# Side-chain preferences of a minibinder against a Cytophagaceae ACT domain-containing protein

An aspartate in a loop marks one end of the binding site on this ACT domain-containing protein from Cytophagaceae. Beside it lie a largely nonpolar helix face and the edge of a β-strand.

Target sequence: MVPTALVSPHGHTVFTVVGFDRVQFVSDVLAAVGAEQTRIAQASFEADGVRSTGQFTVQVTDCRQLAQIDQRLQLARGVIQVTQRAATT

Starting minibinder: NKKEEEEREMRKLVKKIRKKMEKYMKKHGMKSERVRNYMETILPFIFLNLKGQEVLDVKLPPKPASLESLELIVTTDNGTLEVSVRQREKNQ

Predicted starting complex, target first:
Amino acid sequence: MVPTALVSPHGHTVFTVVGFDRVQFVSDVLAAVGAEQTRIAQASFEADGVRSTGQFTVQVTDCRQLAQIDQRLQLARGVIQVTQRAATT
Amino acid sequence: NKKEEEEREMRKLVKKIRKKMEKYMKKHGMKSERVRNYMETILPFIFLNLKGQEVLDVKLPPKPASLESLELIVTTDNGTLEVSVRQREKNQ
């Protein structure tokens, strides 16, 4: 019998989004994440007056959702960088 | 019209949380409009992603982590969602 971590690959993915600090950064990023029927387990935003960083832990079931979220985030206005990583723990 | 009632209830919840945040920020001397706007912007999308779940409780911690941050802990019938917003000033 295989441990739980290997039996169910339905993990969380962490997106980190860096962009210019602008009034609509938050709404644009959330619209991108929320457009794909995603479940958000954790959302955090930081802003320092020059840059804004958003970090989202999302629960997704396939890589197409991840790719579409990534693409939408990349196209959002003022976004400089989007990275994603699987969070198995 | 069930969908309209659900949207209306969701708007009432967001409005209630906004009032909680406003009182919380005033109580703790927090003046960051951006932090409040971050949280207000996140909540509708968070609740749309919780569609099909029942929101049971929303808490703010007794003290904020800083004058530039807000944290919410949302409890649903399917688990706990943590939402945080922080605004920091560039020290230049």
């Amino acid at each position: 019998m295989v441990p739980t971590a290997l039996v169910s690959p339905h993990g969380h993915t962490v997106f980190t989004v860096v962009g210019f600090d602008r009034v609509q950064f938050v709404s644009d990023v959330l619209a991108a994440v929320g457009a794909e029927q995603t479940r958000i387990a954790q959302a955090s935003f930081e802003a320092d007056g020059v840059r804004s960083t958003g970090q989202f832990t999302v629960q997704v079931t396939d890589c197409r959702q991840l790719a579409q979220i990534d693409q939408r985030l990349q196209l959002a206005r003022g976004v400089i960088q989007v990275t994603q990583r699987a969070a198995t723990t | 019209n069930k969908k309209e009632e659900e949207e209306r209830e969701m708007r009432k919840l967001v409005k209630k949380i906004r009032k909680k945040m406003e009182k919380y920020m005033k109580k703790h001397g927090m003046k960051s409009e951006r932090v409040r706007n971050y949280m207000e912007t996140i909540l509708p999308f968070i609740f749309l992603n919780l569609k099909g779940q029942e929101v049971l409780d929303v808490k703010l911690p007794p003290k904020p982590a800083s004058l530039e941050s807000l944290e919410l802990i949302v409890t649903t019938d399917n688990g706990t969602l943590e939402v945080s917003v922080r605004q920091r000033e560039k020290n230049q």

In the starting complex, binder Arg34 forms a salt bridge with that aspartate, Asp21. The binder's second helix lies against target Val26, Leu30 and Ile40, while its third strand pairs with the target backbone from Ala41 to Ala47. All structures and changes in binding come from computation, and none has been checked by experiment. Each mutant carries substitutions in the binder and is compared with the template, the best design up to that point.

## 1. R34H + T41N + V83W

This mutant replaces Arg34, the partner of target Asp21, along with Thr41 and Val83, which graze target Ser27 and Ala43 respectively. It is less likely to bind, by the model, and cannot be placed reliably on the target. Loss of the salt bridge or the bulk of tryptophan could be responsible.

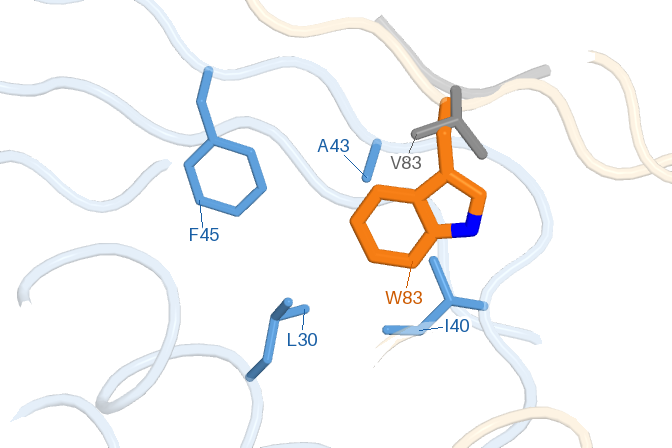
V83W near target Leu30, Ile40, Ala43 and Phe45, with the old side chain gray, the new one orange and target residues blue. These views use one predicted model apiece and draw its polar contacts as dashes; the description keeps to bonds found in a majority of the models.

## 2. N37S + Y38I + T41G

In the second helix, Asn37 has no stable contact, Tyr38 rests on target Ala47, and Thr41 brushes target Ser27. The modelled interface improves greatly, and the mutant becomes the template.

The binder shifts, and Ser37 hydrogen-bonds to target Ser27 and the backbone of Val23. Binder Phe45 gains target Ile40 and Ala43, while Ile38 and Gly41 make only light contact. Smaller side chains may let the helix settle closer, although no single substitution can be credited.

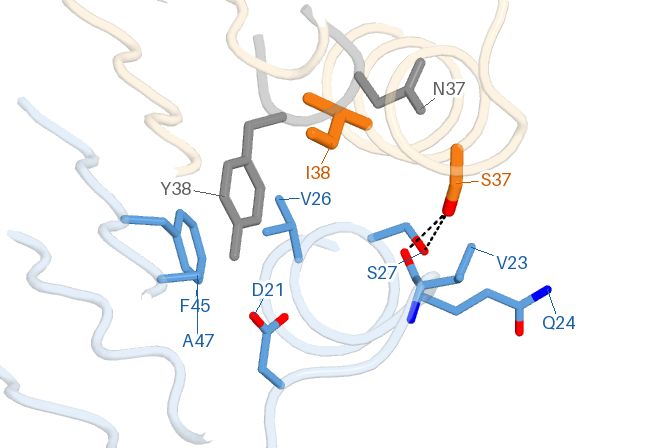
Y38I and N37S among target Asp21, Val23, Val26, Ser27 and Ala47.

## 3. R34E + F45Y

Arg34 now contacts target Asp21 and Val23, and binder Phe45 lies against target Leu30, Ile40 and Ala43. Replacing both is predicted to weaken binding severely. Glu34 holds no contact, Tyr45 lies toward target Ser27 and Leu30, and binder Ser37 loses target Val23. Repulsion from Asp21 and a hydroxyl on a nonpolar patch are both plausible causes.

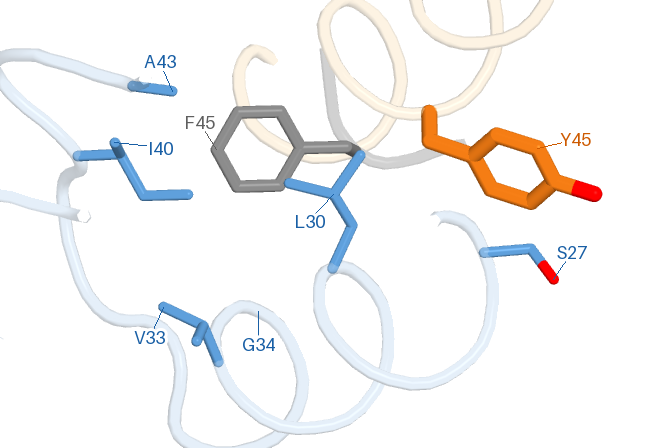
F45Y beside target Ser27, Leu30, Ile40 and Ala43.

## 4. R34M + L81I + Q87E

Arg34 changes together with two strand residues: Leu81, which skims target Ile40 to Gln42, and Gln87, which rests on target Ala47. The mutant is far inferior by the score. Met34 reaches Ala47 and Ile81 sits against Ile40 and Ala41, but the Asp21 salt bridge is gone and Glu87 only grazes Ala47. The added nonpolar contact apparently cannot offset the less favorable charges.

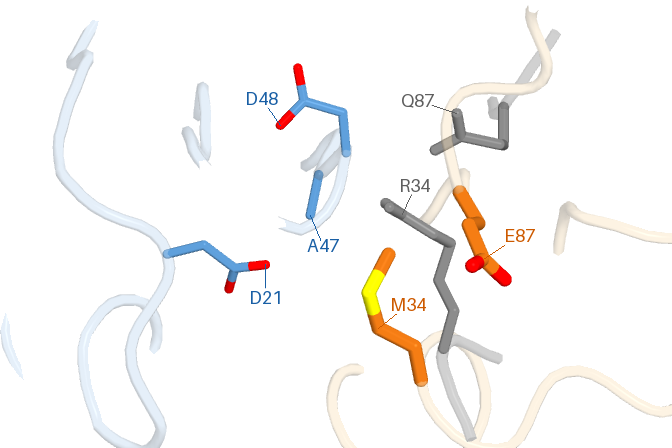
R34M and Q87E near target Asp21, Ala47 and Asp48, with the old binder laid onto the new pose.

## 5. T80I + S84L + R86I

Along the third strand, Thr80 grazes target Ala41, while Ser84 and Arg86 pair with the backbone of target Ala43, Phe45 and Ala47. The substitutions are predicted to be neutral and are not kept. Leu84 and Ile86 make the same hydrogen bonds, probably because main-chain pairing depends little on these side chains.

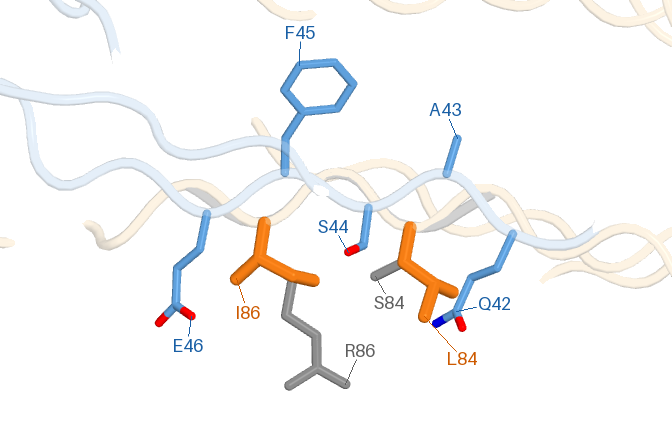
S84L and R86I along the target strand from Gln42 to Glu46.

## 6. N49E + L81S

Asn49, in the second helix, touches target Ile40 and hydrogen-bonds to its backbone, and Leu81 lies lightly against the same region. By the model, this mutant is much less likely to bind. No dependable pose emerges, so any explanation is tentative. Glutamate lacks asparagine's hydrogen-bond donor, and serine may remove nonpolar support from the strand.

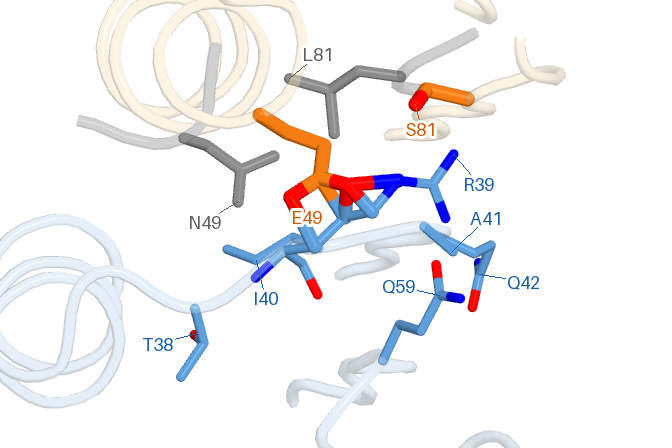
N49E and L81S near target Thr38, Arg39, Ile40, Ala41 and Gln42.

## 7. I42R + L81M + R88I

Helix residue Ile42 and strand residue Leu81 make slight contact around target Leu30 and Ile40. Loop residue Arg88 bonds to the backbone of target Ala47 and forms a salt bridge with Asp48. The combination is predicted to be strongly deleterious, and the binder's placement becomes uncertain. A charge near Leu30 or the missing salt bridge might account for this.

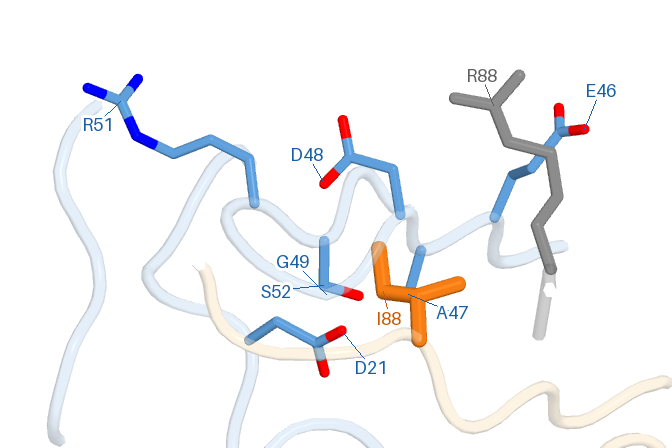
R88I near target Glu46, Ala47 and Asp48, with the mutant laid onto the earlier design's pose.

## 8. N78Y + R86W + Q87K

Loop residue Asn78 just reaches target Arg39, Arg86 pairs with the target strand, and Gln87 lies on target Ala47. The modelled interface is about as good as before, and the template stands. Tyr78 leans on Arg39 and Trp86 preserves the pairing, while Lys87 only brushes target Asp21, Ala47 and Gly49. Position 86 again appears to contribute mainly through its backbone.

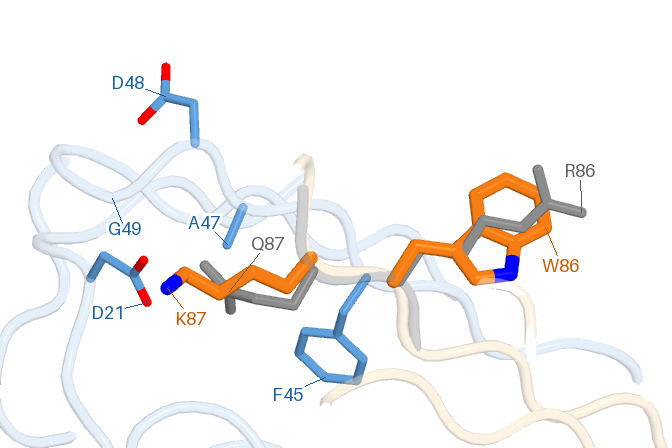
R86W and Q87K beside target Asp21, Phe45, Ala47 and Gly49.

## 9. V35A + I38Y

In the second helix, Val35 makes no lasting target contact and Ile38 scarcely meets target Val26. The pair is predicted to strengthen binding and is carried forward in a new template.

Tyr38 lies against Val26, and binder Arg34 adds a hydrogen bond to the backbone of target Asp21. The ring may fill space that isoleucine leaves open, though Ala35 could help indirectly. Since tyrosine is the starting residue, the gain in mutant 2 probably owes more to N37S or T41G than to Y38I.

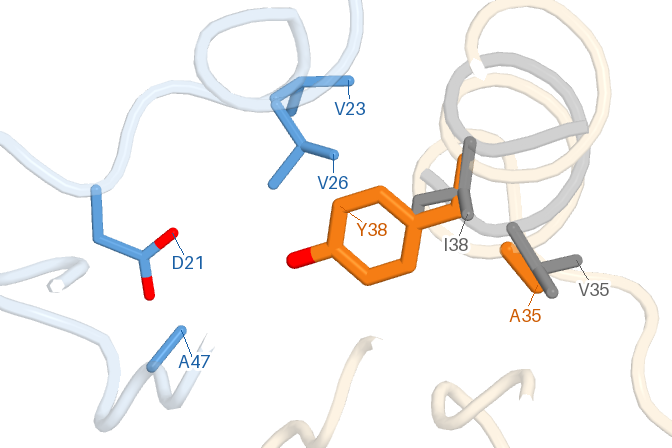
I38Y and V35A with target Asp21, Val23, Val26 and Ala47.

## 10. S37D + E82G + Q87A

Ser37 bonds to the backbone of target Val23, Glu82 pairs with target Ala41 and Ala43, and Gln87 now hydrogen-bonds to target Asp21 while resting on Ala47. With all three replaced, the modelled interface deteriorates sharply. Asp37 disengages, Gly82 loses Ala41, and Ala87 cannot bond to Asp21. Both the lost polar contacts and a strand loosened by glycine may contribute.

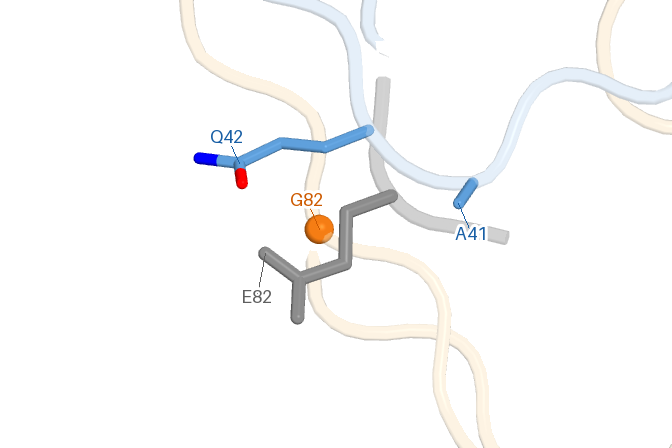
E82G opposite target Ala41 and Gln42.

## 11. G41L + N78E

Gly41 lies just within reach of target Ser27 and Leu30, as Asn78 does of target Arg39. By the score, the mutant is markedly inferior. Leu41 meets target Val26 and Ser27 and Glu78 forms a salt bridge with Arg39, yet binder Arg34 and Ser37 lose their hydrogen bonds to the target loop's backbone. Leucine may wedge the helices apart, at a cost the new contacts do not repay.

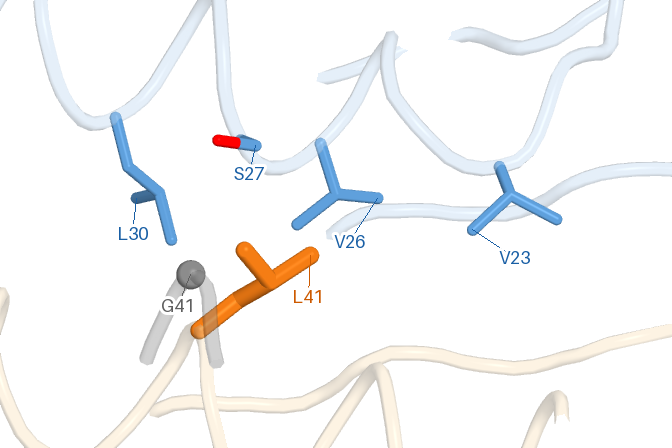
G41L facing target Val23, Val26, Ser27 and Leu30.

## 12. T75I + Q87V

Thr75, in the second strand, has no regular target partner, whereas Gln87 engages target Asp21 and Ala47. These substitutions are predicted to weaken binding greatly. Val87 keeps Ala47 but loses Asp21, which now bonds to binder Tyr38, and binder Arg34 and Ser37 release the target backbone. The missing amide is a likely cause, although Ile75 could affect the binder's fold without touching the target.

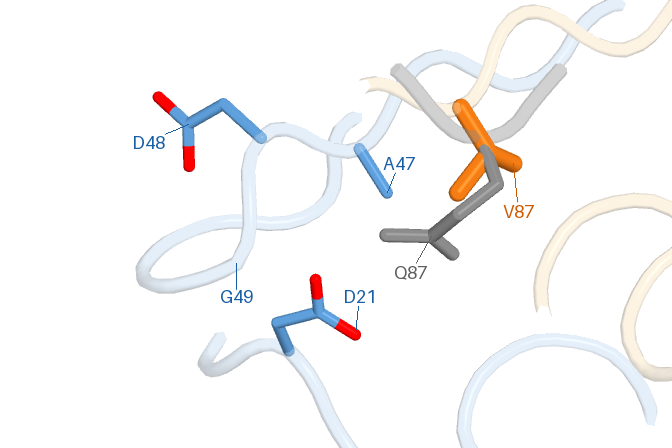
Q87V near target Asp21, Ala47, Asp48 and Gly49.

## 13. Y38N + F45L + Q87S

Tyr38 covers target Val26, binder Phe45 sits among target Leu30, Val33, Ile40 and Ala43, and Gln87 bonds to target Asp21. The model rates this mutant far less likely to bind. Each replacement is smaller and makes only glancing contact, which suggests an underfilled interface, though the individual effects cannot be separated.

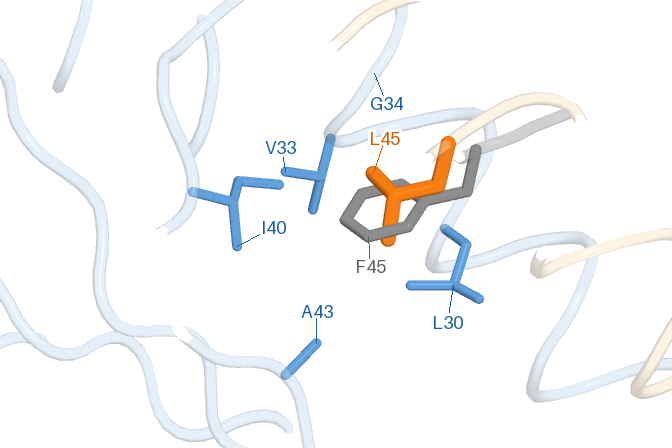
F45L among target Leu30, Val33, Gly34, Ile40 and Ala43.

## 14. S37N + V83I + Q87R

Ser37 bonds to the backbone of target Val23, Val83 skims target Ala43, and Gln87 contacts target Asp21 and Ala47. The set is predicted to be deleterious. Arg87 forms a salt bridge with Asp21, Asn37 bonds to target Ser27, and Ile83 adds no contact. However, positions 34 and 37 lose their bonds to the target backbone, which may matter more than the new side-chain interactions.

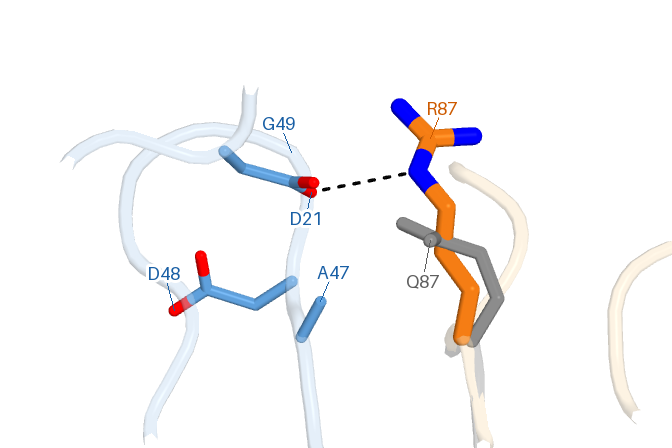
Q87R beside target Asp21, Ala47, Asp48 and Gly49.

## 15. E33L + R34E

Glu33 and Arg34 both lie against target Val23, and Arg34 also holds the side chain and backbone of target Asp21. The modelled interface deteriorates severely. Neither new residue maintains contact, and binder Ser37 loses its bond to Val23. As in mutant 3, a glutamate here is probably repelled by Asp21.

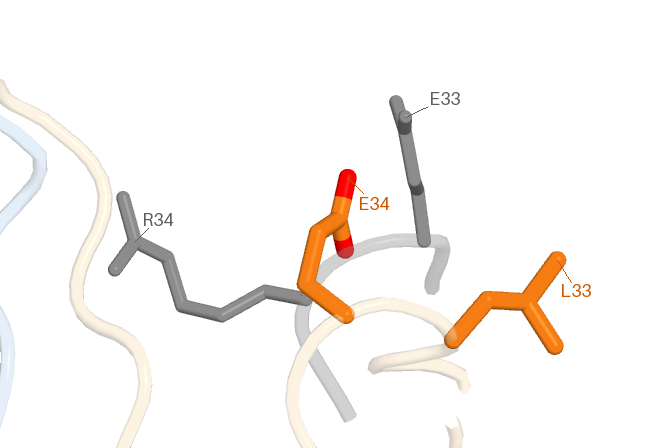
R34E and E33L, with the old binder laid onto the new pose and no target residues drawn.

## 16. R34P + N78F

This mutant replaces Arg34, with its contacts to target Asp21 and Val23, and Asn78, which grazes target Arg39. It is far inferior by the score. Phe78 rests against Arg39, but Pro34 makes no stable contact. Proline cannot form the salt bridge and may also distort the helix.

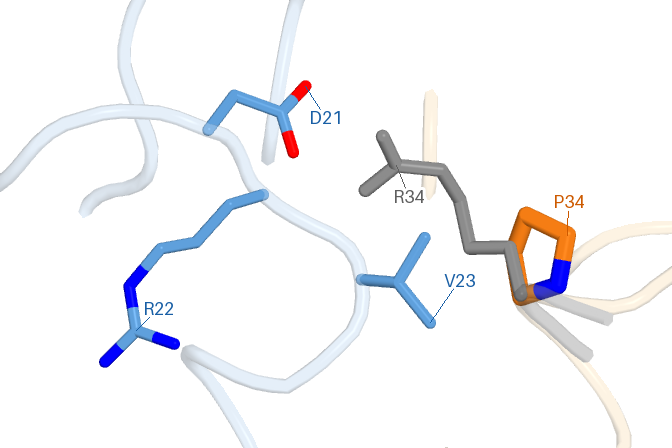
R34P next to target Asp21, Arg22 and Val23.

## What the target favors

The best design overall is mutant 9. It differs from the start by V35A + N37S + T41G and is far superior to it by the score, with a confidently predicted interface.

Final minibinder: NKKEEEEREMRKLVKKIRKKMEKYMKKHGMKSERARSYMEGILPFIFLNLKGQEVLDVKLPPKPASLESLELIVTTDNGTLEVSVRQREKNQ

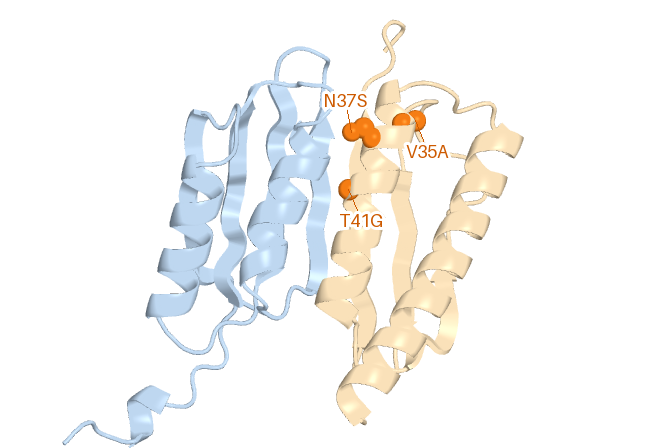
The final complex, with the target pale blue, the binder pale orange and the side chains that differ from the start as orange spheres.

At the target loop containing Asp21 and Val23, the predictions favor a polar network of binder Arg34, Ser37 and Gln87. Every mutant that replaces Arg34 fares worse, although each carries other substitutions too. On the target's nonpolar face, they favor aromatic binder residues: Tyr38 against Val26, and Phe45 among Leu30, Val33, Ile40 and Ala43. Binder Gly41 appears to let the helices approach closely, and Asn49 supplies an amide to the backbone of target Ile40.

The target's strand edge is held by the main chain of binder positions 82, 84, 86 and 88, and the side chains at 84 and 86 tolerate the changes tried. The predictions argue against acidic residues at binder positions 34, 37 and 49, bulk at 41, smaller side chains in place of the aromatic pair, and glycine in the pairing strand, all inferred from combined substitutions. They favor preserving the hydrogen bonds to the Asp21 loop over adding peripheral contacts, such as those with target Arg39.